# Side-chain replacements in an antibody Fv directed at a Brevibacterium DUF2795 protein

The binder covered a surface of two helical stretches and their neighbouring loops, where nonpolar side chains lay among several arginines. This surface belonged to a DUF2795 domain-containing protein from Brevibacterium, of which the sequence below may be a single domain.

Target: MDPVTRLELVRAISSAFGSTSVSSTQLIEAARTAHARKEVLETLSQVDPDASFRTVRDLWTVFPEMPVDV

Starting Fv: VH: QVQLQQSGTELVMPGASVKMSCKASGYTSTAYVMHWVKQRPGQGLEWIGSIFPLNGGTSHNEKFKGKATLTVDESSSTAYMQLSSLTSEDSAVYFCSRDDLLLDDETYWGQGTSVTVSS VL: DIVLTQSPAILSVSPGERVSFSCRASQNVDTNLHWYQQRTNESPRLIIKYASTLLSGIPSRFSGSGSGTDFTLSINSVESEDIADYYCQQDNGFVSTFGGGTKLELK

This is the structural model for those sequences.
């Protein structure tokens, strides 16, 4: 089973980001719409439901050990 | 390391359009944002807009909507900005700046493209 | 939209003096505030990221502080090579905002 990578995560959630902050709920919805594999959805479910993200790079403070790419 | 090489100086007539380029070399991926920044002589930095090639999304400073068009050719790792309906207010140096979304806080800048619109 | 207000517009100092640059954000940006140096005829150069983290190769006389809305860049002993324009920047990765800049010059 391949680990979730930063590249895979960004691909799954890229549609959620734009000119405004996004919630963890919006990240999960974007990943579902992108048909992300269940491991991506499980990873995003670890995020504090009250969290808000101004930039995709904010996710790396939540997942500091996530590998960049396979 | 990424290096950004921008296209050369442009001397143009009012009312014309210009298209400038910003070519990335080194490590490249589609998980980046390319920003474009304007600087008039003796003035500060002004953000024009950005393009996110992974989903093709663009964002613009409201002042530059309709003025600047941002595109990317991923096969050549080259971002483009086209400025339309040029006036003397568009005479400036234009920088590209690349933010890698996969890495913490790596930002790269091109050397700038000077545009002079004849009066 | 986030507005960054830098003050003063011009700092005139003698070599060896301590200087401080102010940047105020119109709303809370936590520590997502960065500082750029731009020497005449050069591209901007990132010197401080996330309010206080000095980039590699930047002299230790530079420091940054602040969070929320009020931010400060300091040079504890100005050298002639520090003559430049300084900008604060906030971004969310897709949208960016610059302050108006502060020009540092020698007396």
């Amino acid at each position: 089973m391949d680990p979730v990578t930063r590249l895979e995560l960004v691909r799954a959630i890229s549609s959620a980001f734009g000119s405004t902050s996004v919630s963890s709920t919006q990240l999960i919805e974007a990943a579902r719409t992108a048909h992300a594999r269940k491991e991506v959805l499980e990873t995003l479910s670890q995020v504090d439901p009250d969290a808000s993200f101004r930039t995709v790079r904010d996710l790396w403070t939540v997942f500091p050990e996530m590998p960049v790419d396979v | 390391q990424v290096q950004l090489q921008q296209s050369g100086t442009e001397l143009v007539m009012p009312g014309a359009s210009v298209k400038m380029s910003c070519k990335a070399s080194g490590y490249t991926s589609t998980a980046y944002v390319m920003h474009w920044v304007k600087q008039r002589p003796g003035q500060g930095l002004e953000w024009i807009g950005s393009i996110f090639p992974l989903n093709g999304g663009t964002s613009h400073n409201e002042k530059f909507k309709g003025k600047a068009t941002l595109t990317v050719d991923e096969s050549s790792s080259t971002a483009y900005m086209q400025l339309s309906s040029l006036t003397s207010e568009d005479s400036a140096v234009y920088f590209c700046s690349r933010d890698d979304l996969l890495l913490d806080d790596e930002t790269y800048w091109g050397q700038g493209t000077s545009v002079t619109v004849s009066s | 939209d986030i507005v960054l207000t830098q003050s003063p517009a011009i700092l005139s100092v003698s070599p060896g003096e301590r200087v401080s640059f102010s940047c105020r954000a119109s709303q809370n940006v936590d520590t997502n505030l960065h500082w750029y140096q731009q020497r005449t005829n050069e591209s901007p150069r990132l010197i401080i990221k996330y309010a206080s983290t000095l980039l590699s190769g930047i002299p230790s006389r530079f420091s940054g502080s602040g969070s929320g809305t009020d931010f400060t860049l300091s040079i504890n002993s100005v050298e002639s090579e520090d003559i430049a324009d300084y900008y604060c920047q906030q971004d969310n990765g897709f949208v960016s905002t610059f302050g108006g800049g502060t020009k540092l010059e020698l007396k």

All structures and binding changes came from a model's predictions, and none was measured. Numbering is sequential along each chain, rather than following an antibody scheme. Binder residues are marked heavy or light, and unmarked residues belong to the target.

At the start, heavy CDR-H2 and CDR-H3 lay along the helix spanning R6 to S14, with CDR-H3 also reaching V56, W60 and V68. The light chain met F17, R54 and R57. Each mutant was built on, and compared with, the best design up to that point, called the current lead.

## 1. Light N92L

Light N92L replaced a CDR-L3 asparagine that rested against R54. The mutant was predicted to bind the target much more readily and became the current lead.

The leucine kept R54 and also reached S19, T20 and S21. R54 gained a contact with light V29 and hydrogen bonds to light Q90 and the light D91 backbone. A branched nonpolar side chain probably filled the space between the loop and the arginine's aliphatic stem, settling R54 among its partners.

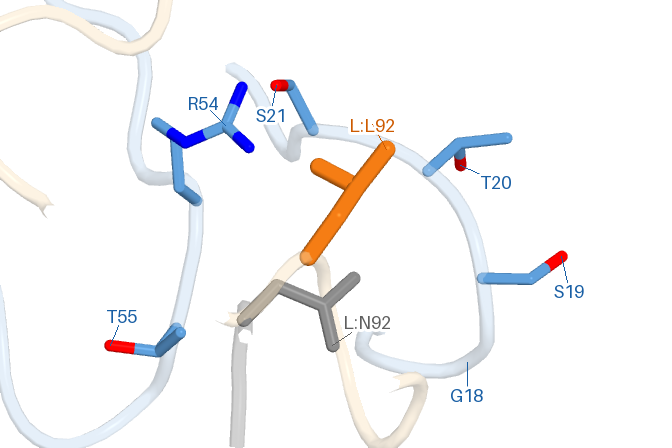
Light N92L beside S19, T20, S21 and R54, with the old side chain gray, the new one orange and target residues blue. Here and below, any dashes link polar atoms that lie close in one sampled model; a bond that most other predictions lack is treated as absent in the text.

## 2. Heavy S59Y/D99E

Heavy S59Y/D99E changed a CDR-H2 serine that grazed G18 and a CDR-H3 aspartate that lay against R57. Computed against the current lead, the outcome was positive for binding, and both replacements were carried forward.

The tyrosine settled against G18, and the glutamate formed a salt bridge with R57. Light N32 gained a hydrogen bond to D58, while the heavy D100 backbone lost one to R57. Greater reach plausibly helped at both sites, although their contributions were not separated.

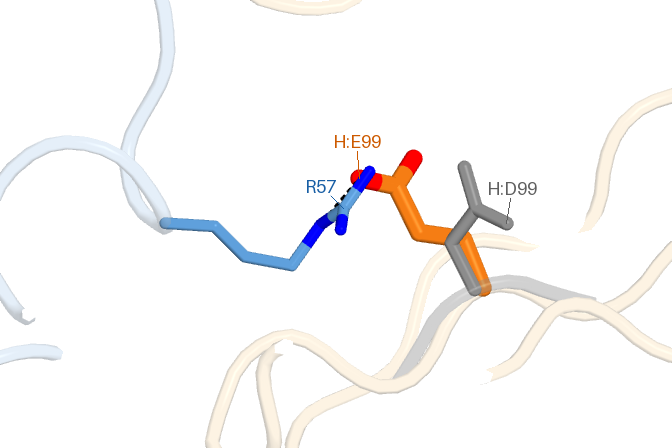
Heavy D99E beside R57.

## 3. Heavy L102M/light L92F

Heavy L102M/light L92F altered one leucine contacting R6, L7, V10 and V68 and another bridging S19–S21 and R54. In the prediction, the pair seemed to hurt binding, and it was dropped.

The methionine lost V10 and the phenylalanine lost S19. R54 gained a salt bridge with light D30 but parted from light V29 and Q90. Both new side chains were nonpolar, so shape was the likelier problem at one or both sites.

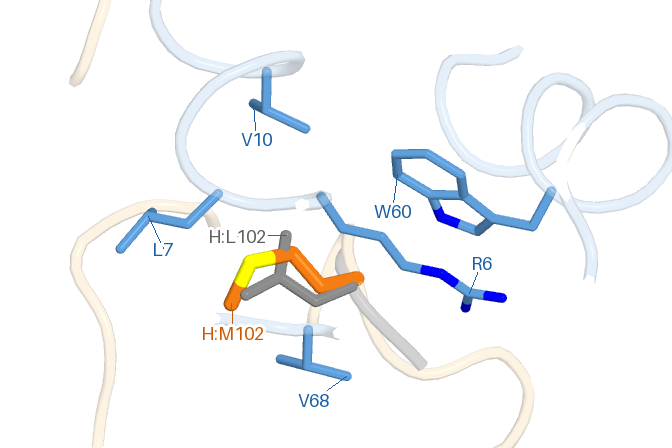
Heavy L102M among R6, L7, V10, W60 and V68.

## 4. Heavy Y59L/light F94L

Heavy Y59L/light F94L replaced two aromatic residues. The tyrosine touched G18, while the phenylalanine contacted F17, G18 and V56 and shared a backbone hydrogen bond with G18. The mutant was predicted to bind far less readily and was discarded.

Heavy L59 still reached G18 and added S19, but light L94 only brushed S19 and T20. Losing the ring against the nonpolar F17 and V56 was a plausible cause, though neither replacement was tested alone.

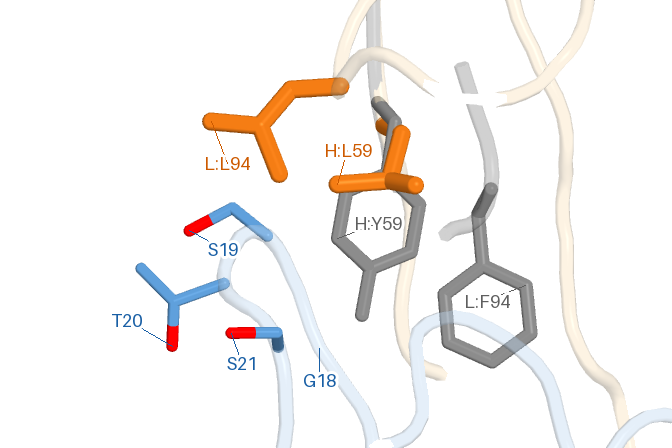
Light F94L and heavy Y59L near G18–S21, with the old binder laid onto the new pose.

## 5. Heavy L54Y

Heavy L54Y replaced a CDR-H2 leucine lying against V10 and R11. The computed outcome was strongly negative for binding, and the current lead stood.

The mutant could not be placed reliably on the target, so its contacts offered no explanation. A long, rigid ring may have been too bulky for this face of the helix.

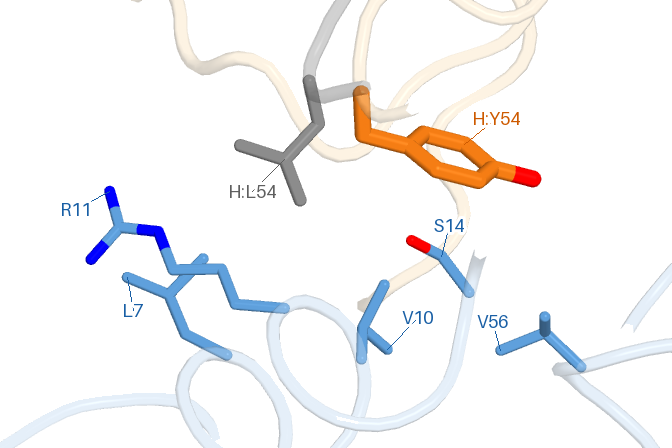
Heavy L54Y near L7, V10, R11 and S14.

## 6. Heavy T30P/F52P

Heavy T30P/F52P changed a CDR-H1 threonine that skimmed L7 and R11 and a CDR-H2 phenylalanine that contacted S14. The prolines appeared to help predicted binding, and this mutant became the current lead.

Heavy P30 rested on L7, whereas heavy P52 had no consistent target contact. Nearby, the heavy L54 backbone gained a hydrogen bond to S14, and heavy N55 contacted S14 and bonded to the F17 backbone. Proline restricts backbone motion, so the pair may have held the loops in a better-fitting shape.

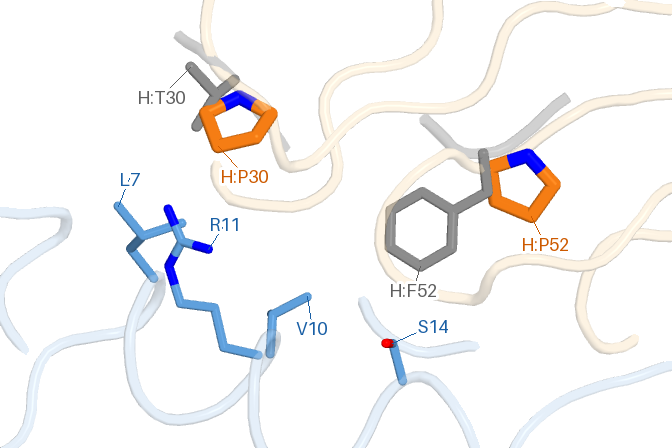
Heavy T30P/F52P near L7, V10, R11 and S14.

## 7. Heavy D100G/light G93H

Heavy D100G/light G93H replaced an aspartate in marginal contact with R57 and a glycine whose backbone bonded to that of R54. The mutant was expected to bind much less readily and was set aside.

No dependable binding arrangement emerged. The new glycine might have loosened CDR-H3, or the histidine might have disturbed CDR-L3, but there were no reliable contacts to distinguish these possibilities.

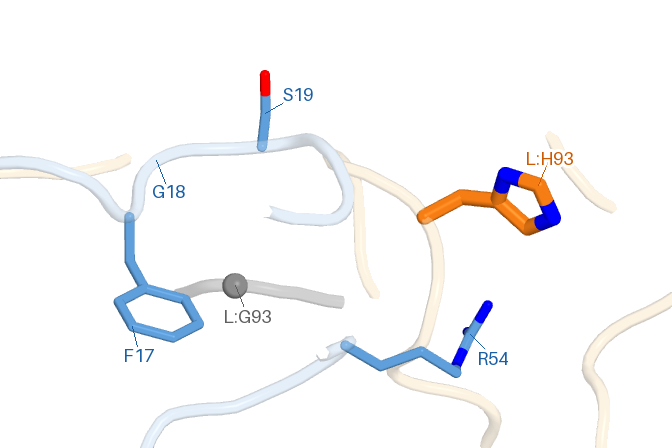
Light G93H near F17, G18, S19 and R54, with the mutant laid onto the earlier design's pose.

## 8. Heavy E99R

Heavy E99R reversed the charge of the glutamate that formed a salt bridge with R57. Relative to the current lead, the computed outcome was negative for binding, so the glutamate stayed.

The arginine put a positive charge close to R57, probably turning attraction into repulsion. R54 also lost contacts with light V29, Q90 and D91. New bonds elsewhere, including one from light N32 to R57, evidently did not compensate.

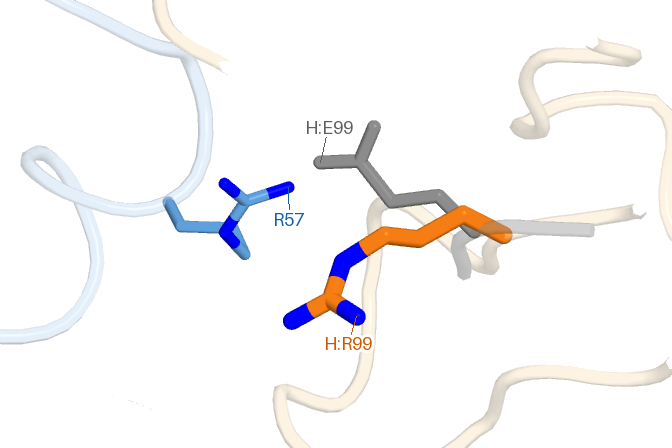
Heavy E99R beside R57.

## 9. Light N32L/L92N

Light N32L/L92N changed a CDR-L1 asparagine that touched R54 and bonded to D58, along with the leucine spanning S19–S21 and R54. The pair seemed to hurt predicted binding severely and was not kept.

Light L32 contacted R54 and T55, but its side chain could not hydrogen-bond to D58. Light N92 bonded to G18 and T55 instead of covering the leucine's site, and heavy CDR-H2 lost its hydrogen bonds to S14 and F17. The damage apparently spread across both chains.

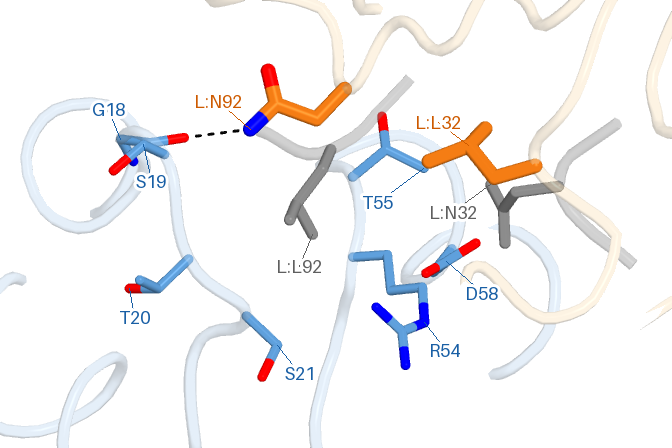
Light N32L/L92N among G18–S21, R54, T55 and D58.

## 10. Light Y50R

Light Y50R replaced a CDR-L2 tyrosine that hydrogen-bonded to R57. The mutant was predicted to bind about as readily as before, and the current lead was retained.

The arginine formed a salt bridge with D58, and the heavy CDR-H3 backbone gained hydrogen bonds to R57. Heavy L54 and N55, however, each lost an interaction with S14. The gains and losses may have cancelled.

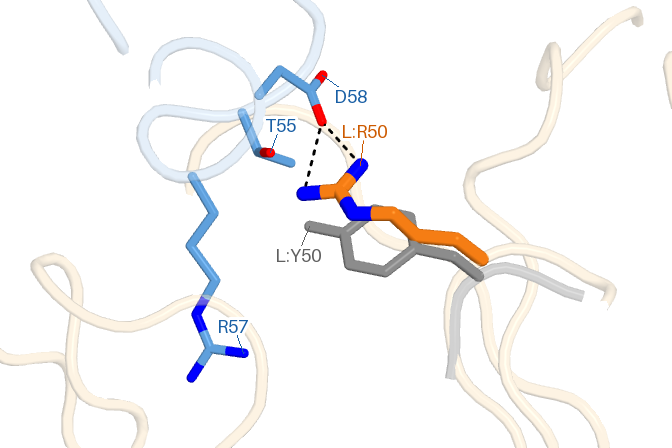
Light Y50R near T55, R57 and D58.

## 11. Light L92I

Light L92I exchanged the leucine against S19–S21 and R54 for its isomer. The computed outcome was essentially flat for binding, and the leucine stayed.

The isoleucine kept S19, T20 and R54, though it missed S21 and the light D91 backbone lost its bond to R54. A branched aliphatic side chain of this size appeared sufficient, wherever the branch lay.

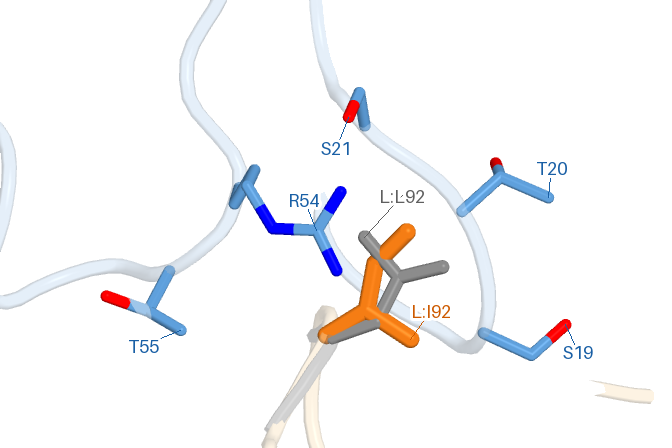
Light L92I beside S19–S21, R54 and T55.

## 12. Heavy L102R/L103D

Heavy L102R/L103D put charges in place of two CDR-H3 leucines. The first contacted R6, L7, V10 and V68 and bonded to R6 through its backbone, while the second only brushed R57 and V68. The prediction suggested serious harm to binding, and the mutant was dropped.

Its position on the target was uncertain. Charged groups are costly to bury and probably suited this largely nonpolar patch poorly, particularly an arginine near R6.

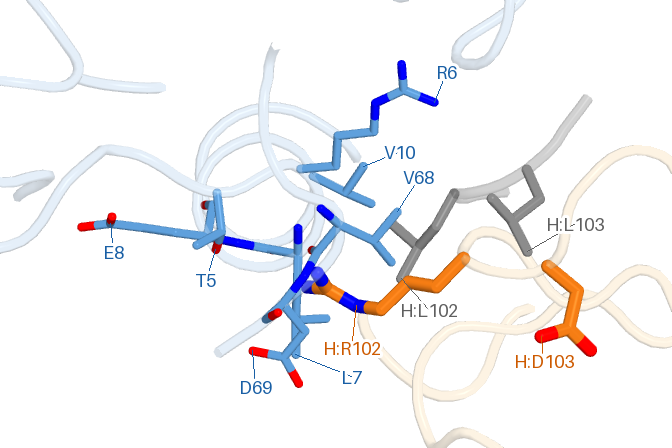
Heavy L102R/L103D near R6, L7, V10 and V68, with the mutant laid onto the earlier design's pose.

## 13. Heavy Y59H/L101R

Heavy Y59H/L101R changed the tyrosine on G18 and a CDR-H3 leucine that contacted V56 and bonded to W60 through its backbone. The mutant was predicted to bind far less readily and was discarded.

No trustworthy complex was obtained. An arginine beside nonpolar V56 and positive R57 could have been unfavorable, but the histidine's share of the loss was unknown.

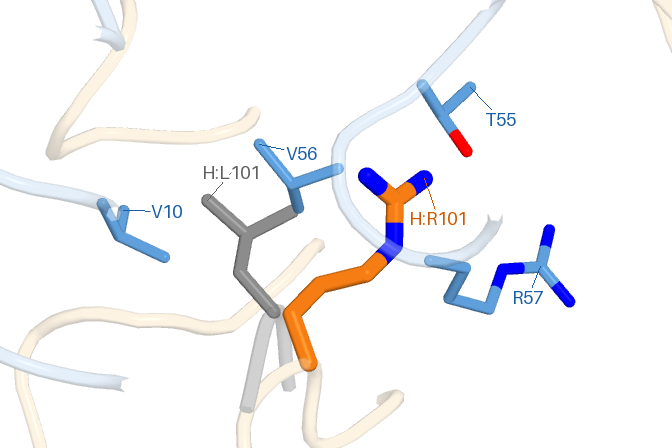
Heavy L101R near V10, T55, V56 and R57.

## 14. Light N32Y/G93Y

Light N32Y/G93Y replaced the asparagine contacting R54 and D58 and the glycine bonded to the R54 backbone. The computed outcome was negative for binding, and the current lead stood.

Light Y32 kept a hydrogen bond to D58, while light Y93 kept the backbone bond and spread across S19–S21 and R54. Yet R54 lost interactions with light V29, Q90 and D91. The rings may have crowded the arginine out of its earlier arrangement, offsetting their added contact.

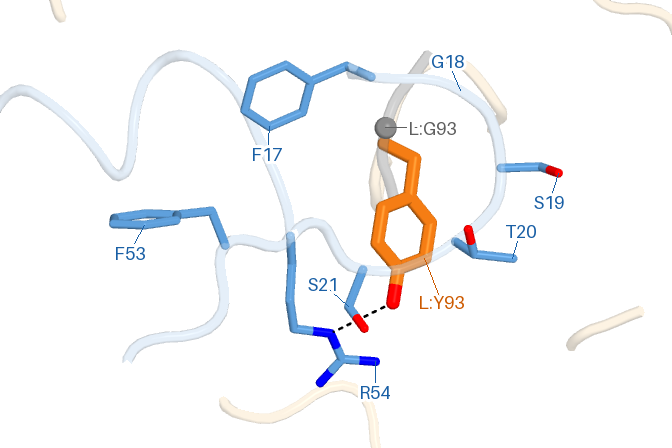
Light G93Y among F17–S21, F53 and R54.

## 15. Light L92N/V95A

Light L92N/V95A changed the leucine bridging S19–S21 and R54 and a CDR-L3 valine touching S19. The pair seemed to hurt predicted binding and was not carried forward.

The alanine still touched S19. The asparagine contacted T20 and bonded to the S21 backbone but no longer met R54, which also lost light V29 and Q90. This agreed with the first mutant in suggesting that asparagine filled the site less well than leucine, although the alanine may have contributed.

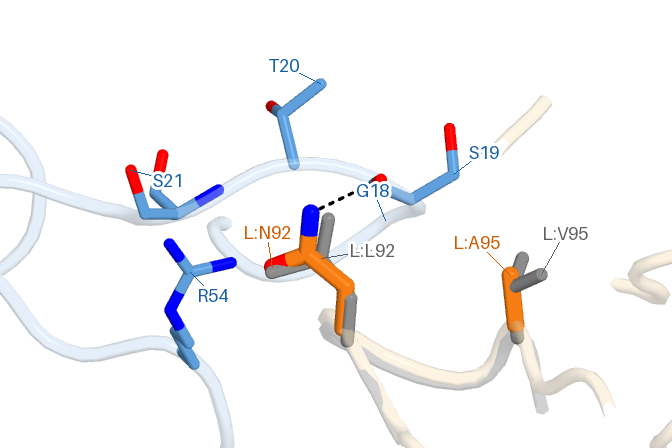
Light L92N/V95A near G18–S21 and R54.

## 16. Heavy Y59W/L101F

Heavy Y59W/L101F enlarged the tyrosine on G18 and the leucine that met V56 and W60. The mutant was expected to bind much less readily and was set aside.

The model could not settle on how it sat on the target. Neither replacement added charge, so excess bulk at one or both positions was a reasonable but unconfirmed explanation.

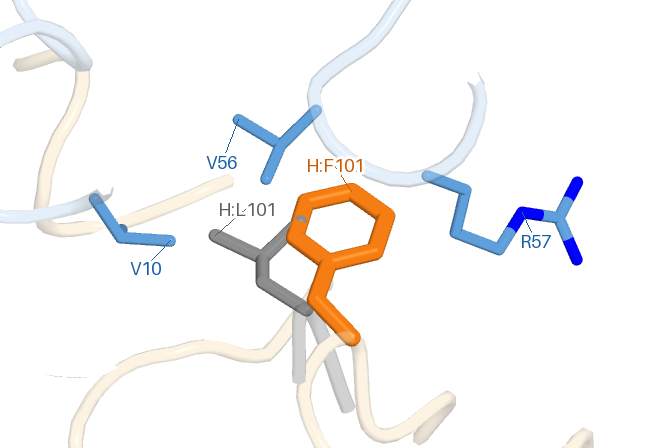
Heavy L101F near V10, V56 and R57.

## 17. Light L92Y

Light L92Y replaced the leucine between S19–S21 and R54 with a large aromatic residue. Computed against the current lead, the outcome was strongly negative for binding, and the leucine was retained.

The tyrosine contacted R54 and bonded to it through the backbone, but lost the S19–S21 loop. Heavy E99 also lost its close fit against R57. The ring probably did not fit the space that leucine and isoleucine had occupied, shifting the binder.

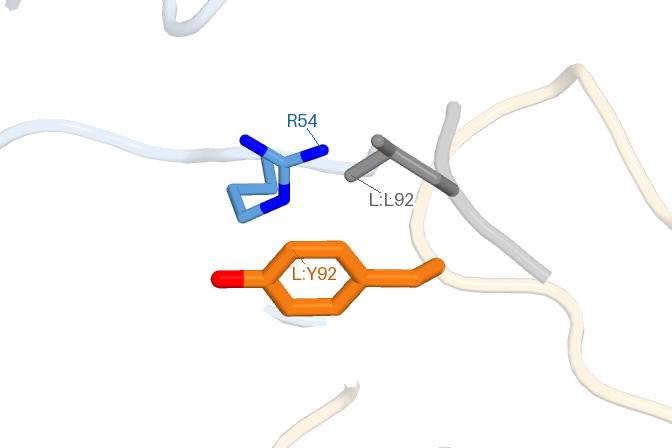
Light L92Y beside R54, with the old binder laid onto the new pose.

## 18. Heavy E99D/light L92D

Heavy E99D/light L92D shortened the glutamate paired with R57 and put a charge in place of the leucine on S19–S21 and R54. In the prediction, the pair seemed to hurt binding, and it was dropped.

Heavy D99 scarcely reached R57. Light D92 formed a salt bridge with R54 but left the loop, and R54 lost light V29 and Q90. The new charge pair apparently could not make up for the combined losses.

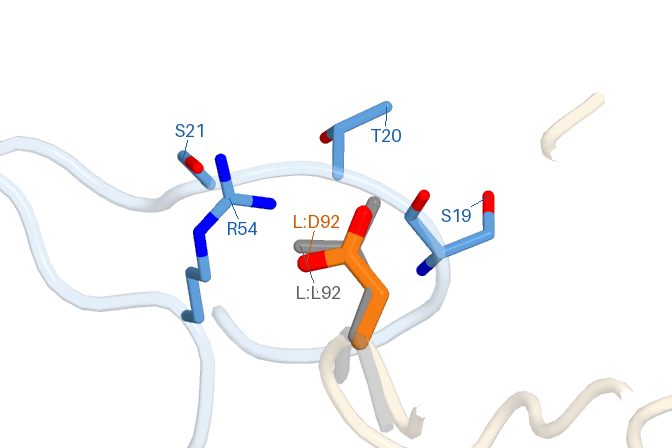
Light L92D beside S19–S21 and R54.

## Final design

The best design overall was the sixth mutant, which carried heavy T30P/F52P/S59Y/D99E and light N92L. It was predicted to bind far better than the starting Fv, and its interface was modelled with confidence.

Final Fv: VH: QVQLQQSGTELVMPGASVKMSCKASGYTSPAYVMHWVKQRPGQGLEWIGSIPPLNGGTYHNEKFKGKATLTVDESSSTAYMQLSSLTSEDSAVYFCSREDLLLDDETYWGQGTSVTVSS VL: DIVLTQSPAILSVSPGERVSFSCRASQNVDTNLHWYQQRTNESPRLIIKYASTLLSGIPSRFSGSGSGTDFTLSINSVESEDIADYYCQQDLGFVSTFGGGTKLELK

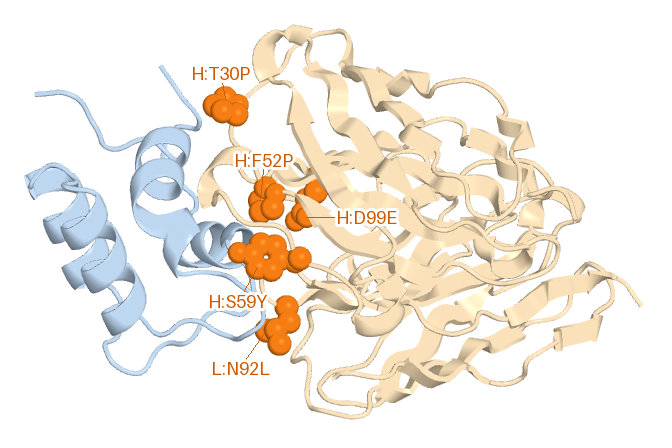
The whole final complex, with the target pale blue, the binder pale orange and side chains that differ from the start as orange spheres.

## What the predictions favored at this surface

The clearest preference was for a branched aliphatic residue, leucine or isoleucine, at light 92, between the S19–T20 loop segment and R54. Mutants with aromatic, polar or acidic residues there all fared worse. Around it, light N28, V29, D30, N32, Q90, D91 and G93 enclosed R54, and light N32 also bonded to D58. R57 favored acidic partners, namely light D91 and a glutamate at heavy 99, whose length allowed a salt bridge.

On the nonpolar patches, the predictions favored leucine at heavy 54 along the helix, at heavy 101 against V56, and at heavy 102 against L7, V10 and V68. They also favored phenylalanine at light 94 against F17 and V56, tyrosine at heavy 59 over G18, and the proline pair at heavy 30 and 52. Apart from heavy 54, these preferences rested on paired replacements and were less certain.

The changes to avoid were positive charge at heavy 99, aromatic bulk at heavy 54 or light 92, and probably charge on the CDR-H3 leucines. New salt bridges or hydrogen bonds brought no predicted gain when they came at the expense of the existing fit around R54 or S14.